The target was the late competence development protein ComFB from Microcoleaceae.

Target sequence: MLPKLINLTLYLVIKEVDSVLEDCPKQAYQAAFSIQQWRHKLINCVLNQIPNYYTIIKDMKDLPEDPTILYRCPEEQSILKALIYKSMAEVLQQNSESISGDIVQEQSSNNY

Starting minibinder sequence: MEELIRLFERLLAEHGIDPAELTPRERRQLRRMAEFYLEGEGSVEARLPIPPDRPIPASAFEAQLAQ

Folding the sequences together gives this model.
Amino acid sequence: MLPKLINLTLYLVIKEVDSVLEDCPKQAYQAAFSIQQWRHKLINCVLNQIPNYYTIIKDMKDLPEDPTILYRCPEEQSILKALIYKSMAEVLQQNSESISGDIVQEQSSNNY
Amino acid sequence: MEELIRLFERLLAEHGIDPAELTPRERRQLRRMAEFYLEGEGSVEARLPIPPDRPIPASAFEAQLAQ
Repeated sequence: MLPKLINLTLYLVIKEVDSVLEDCPKQAYQAAFSIQQWRHKLINCVLNQIPNYYTIIKDMKDLPEDPTILYRCPEEQSILKALIYKSMAEVLQQNSESISGDIVQEQSSNNY
Repeated sequence: MEELIRLFERLLAEHGIDPAELTPRERRQLRRMAEFYLEGEGSVEARLPIPPDRPIPASAFEAQLAQ
């Protein structure tokens, strides 16, 4: 089995973005970041604001099924969730016209 | 050991992390990861942190996102 390089921070952020969106009271955030292009831009925005932790594993089964065990303390989770929420607001603010247009296009694609 | 470290450097380069730009602290951690790997410690506890002042392009993440 060849060694694999894994971005552990990405693994964690994916799960936390989904968690934040499920609990988010703002429907505009849920609508915007349900679009994959904008979800990926959010993830990339978050990853470029924090240290990214990489590891080498022998086998994919070495990755935990629940990535939240990767936190060293509970404060890390709270900090990451706050950063995700802040980053959602920044992405929306900087891209508001394009995101609004993409939401409208997504809602009308049912005629296809 | 040195062959393994060269392999890890190649993997880092494939993910957009230039091995020539690693700091001495980061190189020490890479060597520690290689030691853990050789001892059979397939653990996520041996981690190489890459700070945000070296931005990683989105394309480096997309292969892992597809998994």

All structures and effects described here came from computed predictions, not from measurement.

## Variant 1: L48V/Q64V

All told, the L48V/Q64V variant was predicted to bind far more weakly than the starting design, which remained the parent sequence. Binder L48 had paired its strand backbone with target Y54, while Q64, in binder helix 3, had lain against target N7 and L10 and hydrogen-bonded to the N7 backbone. The variant could not be placed reliably, and neither replacement could be singled out.

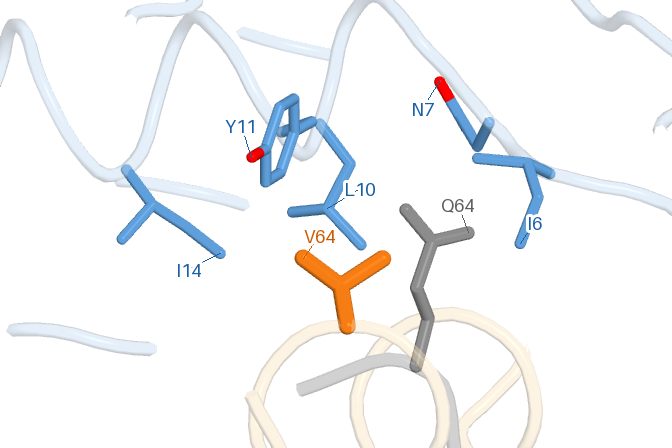
Q64V laid onto the parent's pose near target N7 and L10, with the old side chain gray, the new one orange and target residues blue. In every panel, a dashed line is a polar contact in that particular model; the discussion ignores those that don't recur across predictions.

## Variant 2: A58T/Q64R

Modeled in this case was A58T/Q64R, which appeared to impair binding severely and was dropped. In binder helix 3, A58 had only grazed target N44, whereas Q64 had bonded to the backbone of target N7. No dependable pose emerged to show whether the branched threonine or the long, charged arginine was responsible.

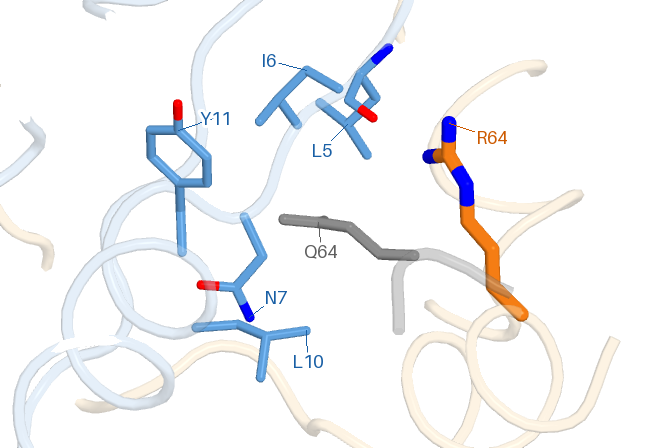
Q64R laid onto the parent's pose beside target I6, N7 and L10.

## Variant 3: Q64E

When Q64E was made alone, predicted binding stayed about level, and the parent sequence was retained. Glutamate still rested on target L10 but, lacking glutamine's amide donor, lost the bond to the target N7 backbone. That bond therefore seemed dispensable.

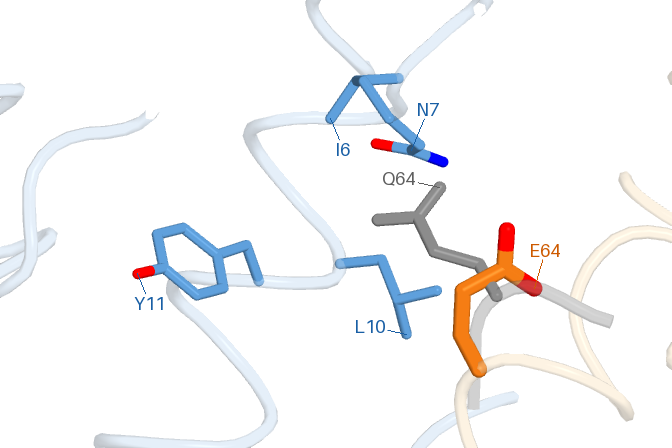
Q64E with target I6, N7, L10 and Y11.

## Variant 4: A58E

Overall, the A58E variant was predicted to bind more strongly, and it became the parent sequence. Where alanine had scarcely reached target N44, glutamate lay against it. The longer polar side chain probably filled a gap between binder helix 3 and this polar part of the target helix.

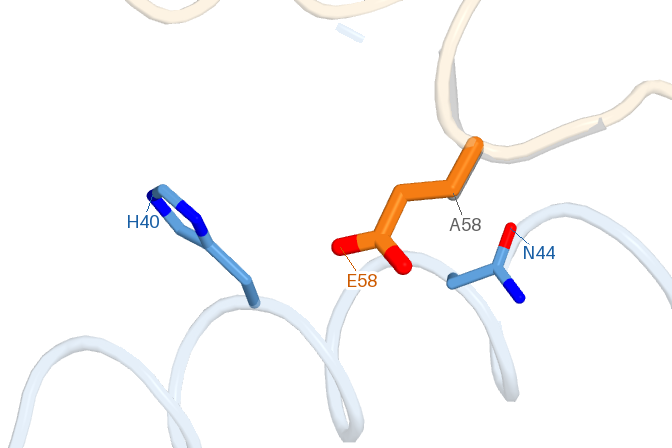
A58E beside target H40 and N44.

## Variant 5: P49T/Q64I

As modeled, P49T/Q64I appeared to leave binding essentially unaffected and was not adopted. Threonine in the binder strand met target Y53 as proline had. Isoleucine gave up glutamine's contacts with target I6 and N7 and only brushed L10. New contacts from the binder loop at P55 and I56 to target N48 and L47 may have offset the losses.

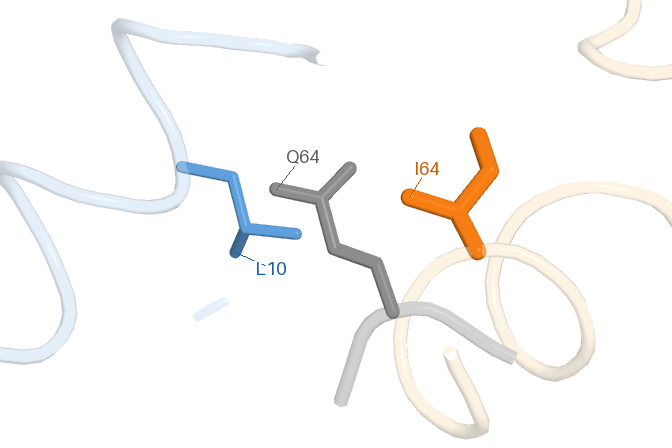
Q64I near target L10, with the parent binder laid onto the new pose.

## Variant 6: R47K/L65F

With R47K/L65F, predicted binding went down, and the parent sequence stood. Lysine in the binder loop kept arginine's contacts with target L8 and Y53 but lost its hydrogen bond to the target L70 backbone. Phenylalanine in helix 3 reached target L10 and I43 as well as I14 and H40. Broader contact thus did not ensure a gain, although the replacements could not be judged separately.

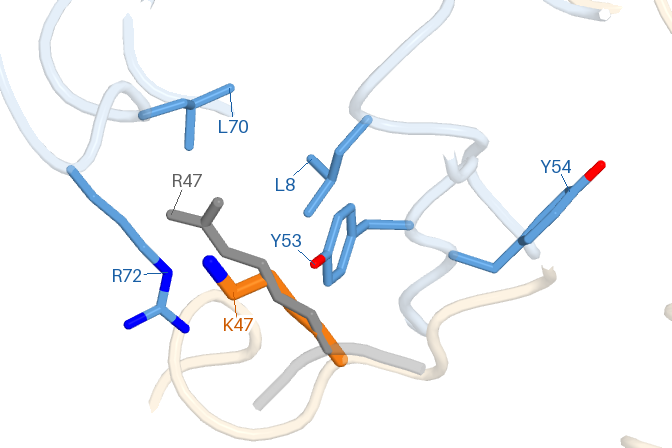
R47K among target L8, Y53 and L70.

## Variant 7: E58Y/L65S

Taken as a whole, the E58Y/L65S variant was predicted to bind more weakly and was set aside. Binder E58 had contacted target N44, and binder L65 had covered target I14 and H40. Small, polar serine might have left that patch exposed, or tyrosine might have fitted poorly, but the pose was too uncertain to tell.

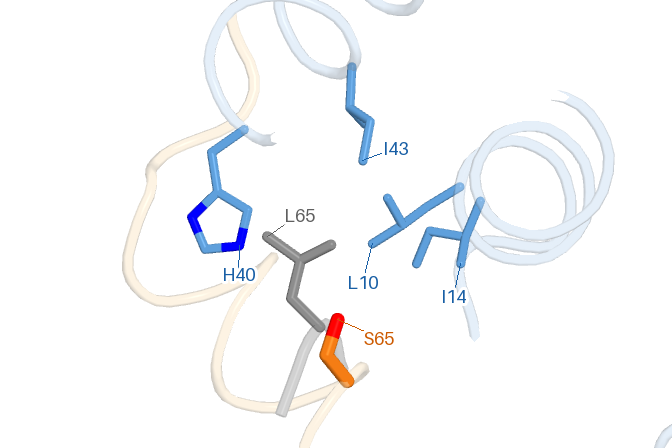
L65S with target L10, I14, H40 and I43.

## Variant 8: I56E

The replacement modeled here, I56E, appeared to impair binding greatly and was rejected. Binder I56, in the loop before helix 3, had leaned on target N52 while its backbone bonded to target N48. The variant gave no trustworthy pose. A charged group was plausibly ill suited to a site where a hydrophobic one had helped seat the loop.

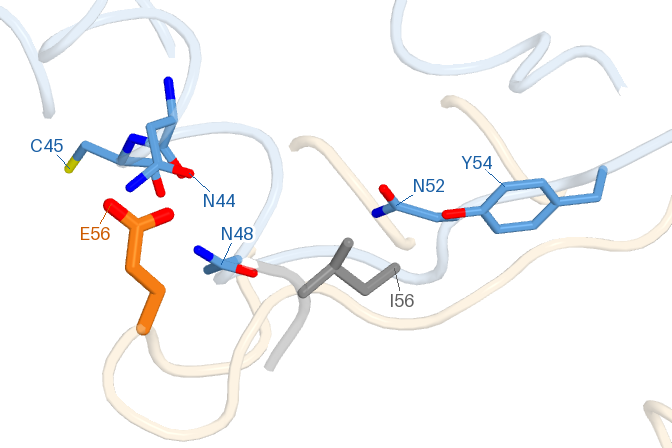
Binder I56E laid onto the parent's pose near target N48, N52 and Y54.

## Variant 9: F8D

When F8D was introduced, predicted binding fell sharply, leaving the parent sequence unchanged. The ring of F8, in binder helix 1, had covered target P3 and I56. No reliable arrangement was found with aspartate, which is short and charged and would probably be costly to bury against these nonpolar residues.

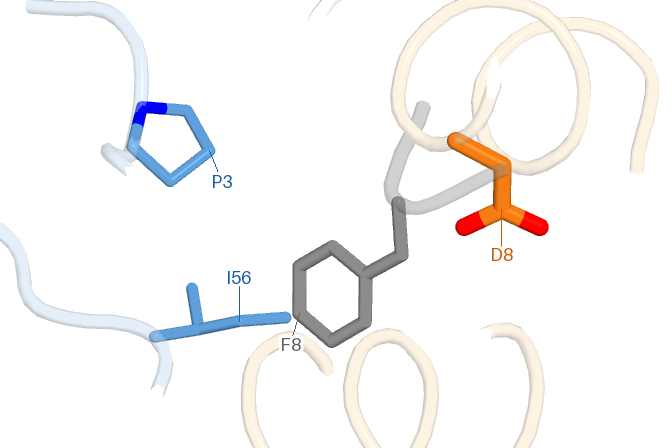
F8D opposite target P3 and I56.

## Variant 10: R47L

All told, the R47L variant was predicted to bind far more strongly, and it became the parent sequence. Leucine stayed against target Y53 but gave up the contact with target L8 and the bond to the L70 backbone. Nearby, binder V44 gained target P64 and I69, while binder A46 lost its backbone bond to target T55. Removing the charge may have let the loop settle onto a more hydrophobic surface, outweighing the lost hydrogen bonds.

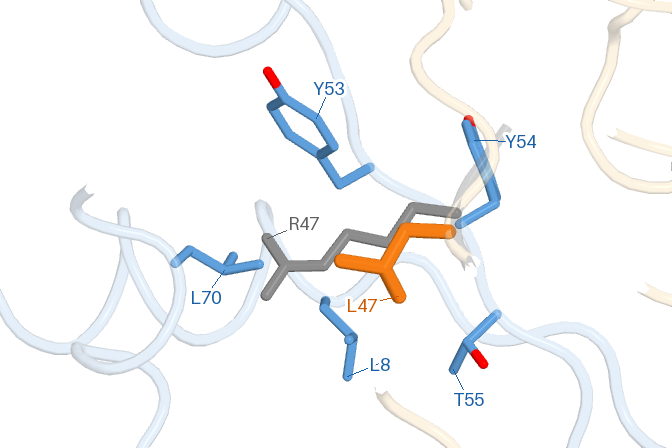
R47L among target L8, Y53, T55 and L70.

## Variant 11: L47K

Modeled next was L47K, which appeared to weaken binding greatly, so leucine was kept. Lysine touched target L8 and Y53, and the bond from binder A46 to target T55 returned, but binder V44 lost target I69. This partial reversal supported the inference that the site preferred a compact hydrophobic side chain to a long cationic one.

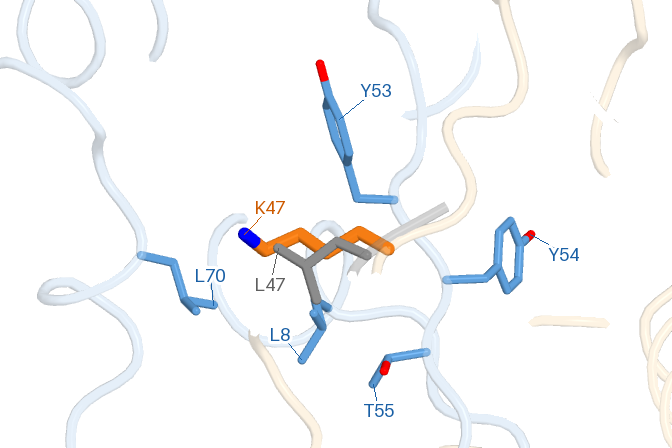
L47K among target L8, Y53, T55 and L70.

## Variant 12: I17Y/I50T

With I17Y/I50T, predicted binding dropped steeply, and neither replacement was retained. Tyrosine in the binder loop still met target Y54. Binder I50, however, had both lain against Y54 and paired its backbone with target N52, whereas threonine merely skimmed N52. Loosened strand pairing was a likely cause, though an effect of the bulkier tyrosine could not be excluded.

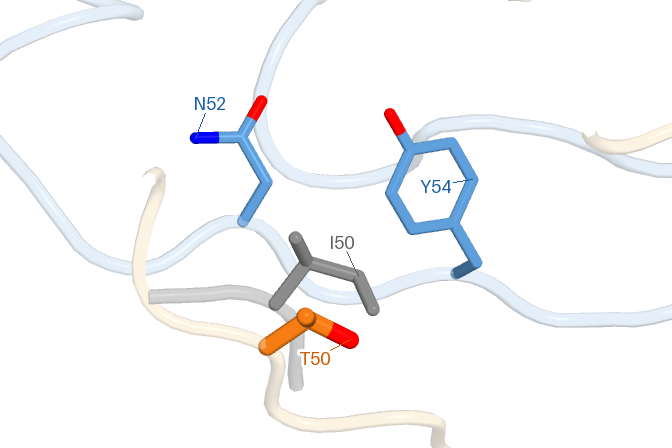
Binder I50T beside target N52 and Y54.

## Variant 13: S43P/P49N

Overall, the S43P/P49N variant was predicted to bind more strongly, and both replacements entered the parent sequence. Proline in the binder loop preserved a backbone bond to target T55 and traded serine's bond to the target D62 backbone for nonpolar contact with target I57 and P64. Asparagine in the strand stayed against target Y53 and added a hydrogen bond to it. Either change could have supplied the gain.

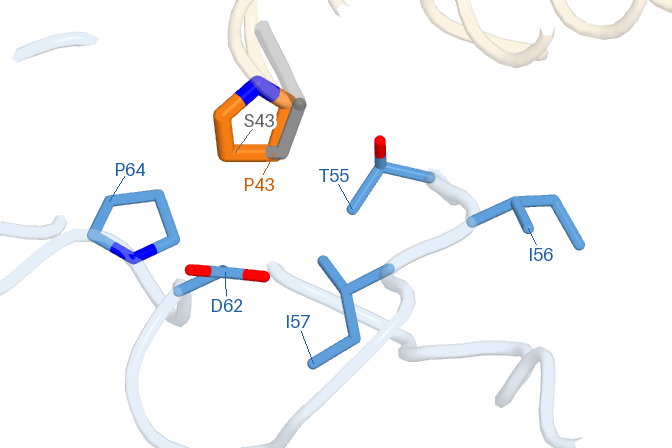
S43P with target T55, I57, D62 and P64.

## Variant 14: F61T

In the model, F61T appeared to impair binding, and the parent sequence was kept. Phenylalanine in binder helix 3 had spanned target L10, H40, I43, N44 and L47. Threonine reached only N44, and its new hydrogen bond there apparently did not repay the lost hydrophobic contact in this background.

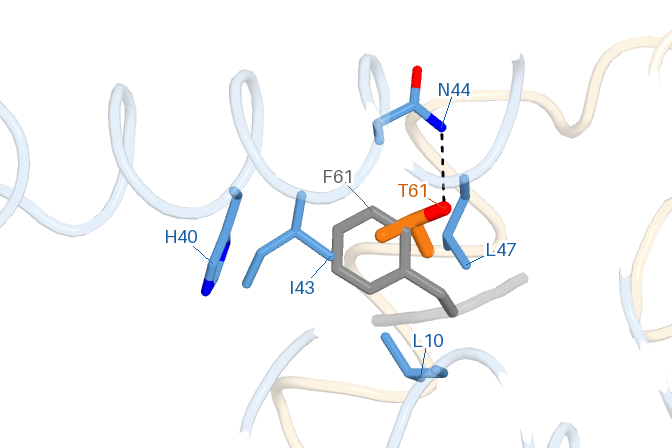
F61T facing target L10, H40, I43, N44 and L47.

## Variant 15: L11Y

When L11Y was made, predicted binding hardly moved, and the replacement was not carried forward. Tyrosine in binder helix 1 kept leucine's contacts with target P3 and L5 and added a bond to the P3 backbone, while binder N49 lost its bond to target Y53. The site seemed to accommodate a ring without net benefit.

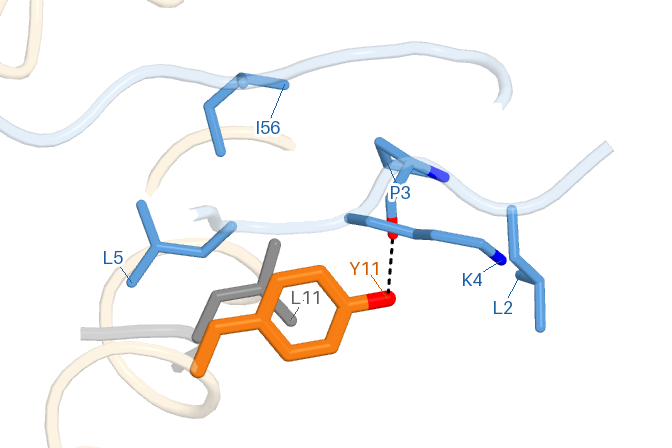
L11Y beside target P3, K4 and L5.

## Variant 16: H15Q/F61T

On balance, the H15Q/F61T variant was predicted to bind more strongly, and it became the parent sequence. Glutamine in binder helix 1 stayed against target L5 but lost histidine's bond to its backbone, and binder Q64 and Q67 now bonded to that backbone. Binder T61 again engaged only target N44.

Because F61T alone had been unfavorable in the same parent, H15Q made the difference, perhaps by making room at target L5 for the binder's C-terminal end. Whether it would have helped without F61T was not tested.

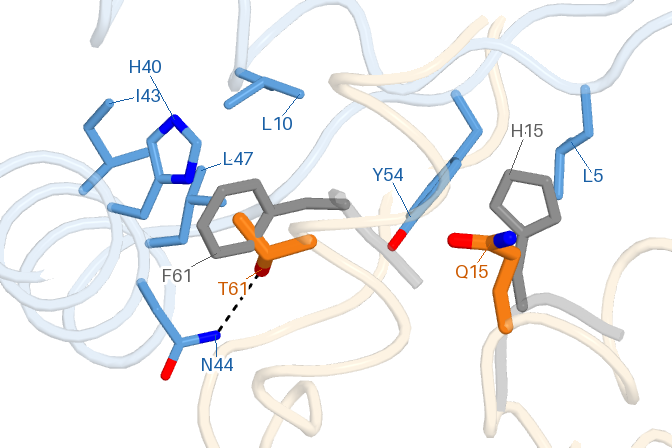
H15Q and F61T with target L5, L10, H40, N44 and L47.

## Variant 17: N49V/I56V

Modeled in this case was N49V/I56V, which appeared to impair binding and was discarded. Binder V49 still met target Y53. Binder V56 kept the backbone bonds to target N44 and N48, but its side chain contacted target L47 instead of N52. Farther away, binder E62 and Q67 lost their bonds to target H40 and L5, although binder Q15 gained one to L5. These mixed changes pointed to no clear cause.

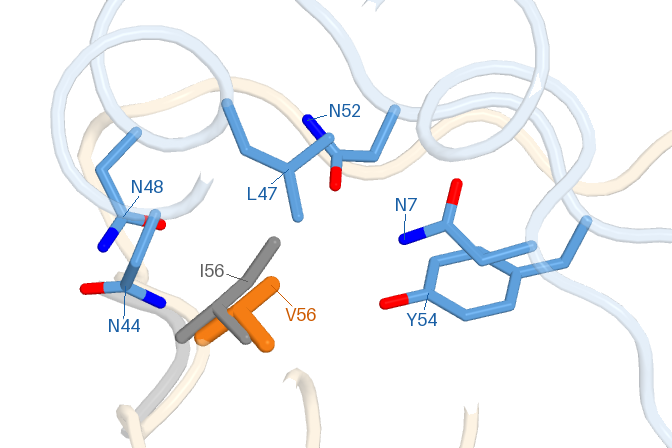
Binder I56V among target N44, L47, N48 and N52.

## The resulting design

The best design carried H15Q/S43P/R47L/P49N/A58E/F61T and was predicted to bind far more strongly than the starting minibinder, with a confidently modeled interface.

Final sequence: MEELIRLFERLLAEQGIDPAELTPRERRQLRRMAEFYLEGEGPVEALLNIPPDRPIPESATEAQLAQ

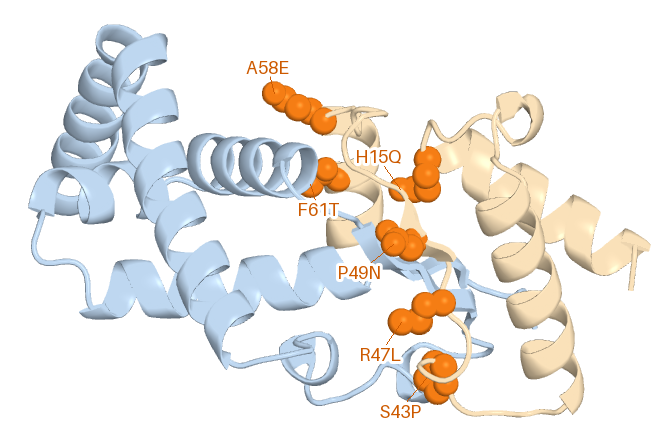
The whole final complex, with the target pale blue, the binder pale orange and side chains that differ from the start as orange spheres.

The predictions favored a short binder strand, paired through the backbones of L48 and I50 with target Y54 and N52 and flanked by hydrophobic side chains. Binder F8 and L11, with their neighbors, covered the target patch of P3, L5 and I56, while binder P43 and V44 lay on target I57, P64 and I69. The clearest preference was for leucine at binder position 47, against target Y53 and T55. Isoleucine was also favored at binder position 56, whose backbone bonded to target N44 and N48.

Along binder helix 3, the predictions favored a more polar face. Glutamate at position 58 lay against target N44 and, in the final complex, formed a salt bridge with target K41, while binder L65 supplied nonpolar contact with target L10 and I14. Threonine at binder position 61 was favored only alongside glutamine at position 15. Binder positions 11 and 64 tolerated some variation without gain.

The predictions argued against positive charge at binder position 47, negative charge at positions 8 and 56 and, less certainly, a small polar residue at position 50. An added hydrogen bond was not in itself enough to improve predicted binding.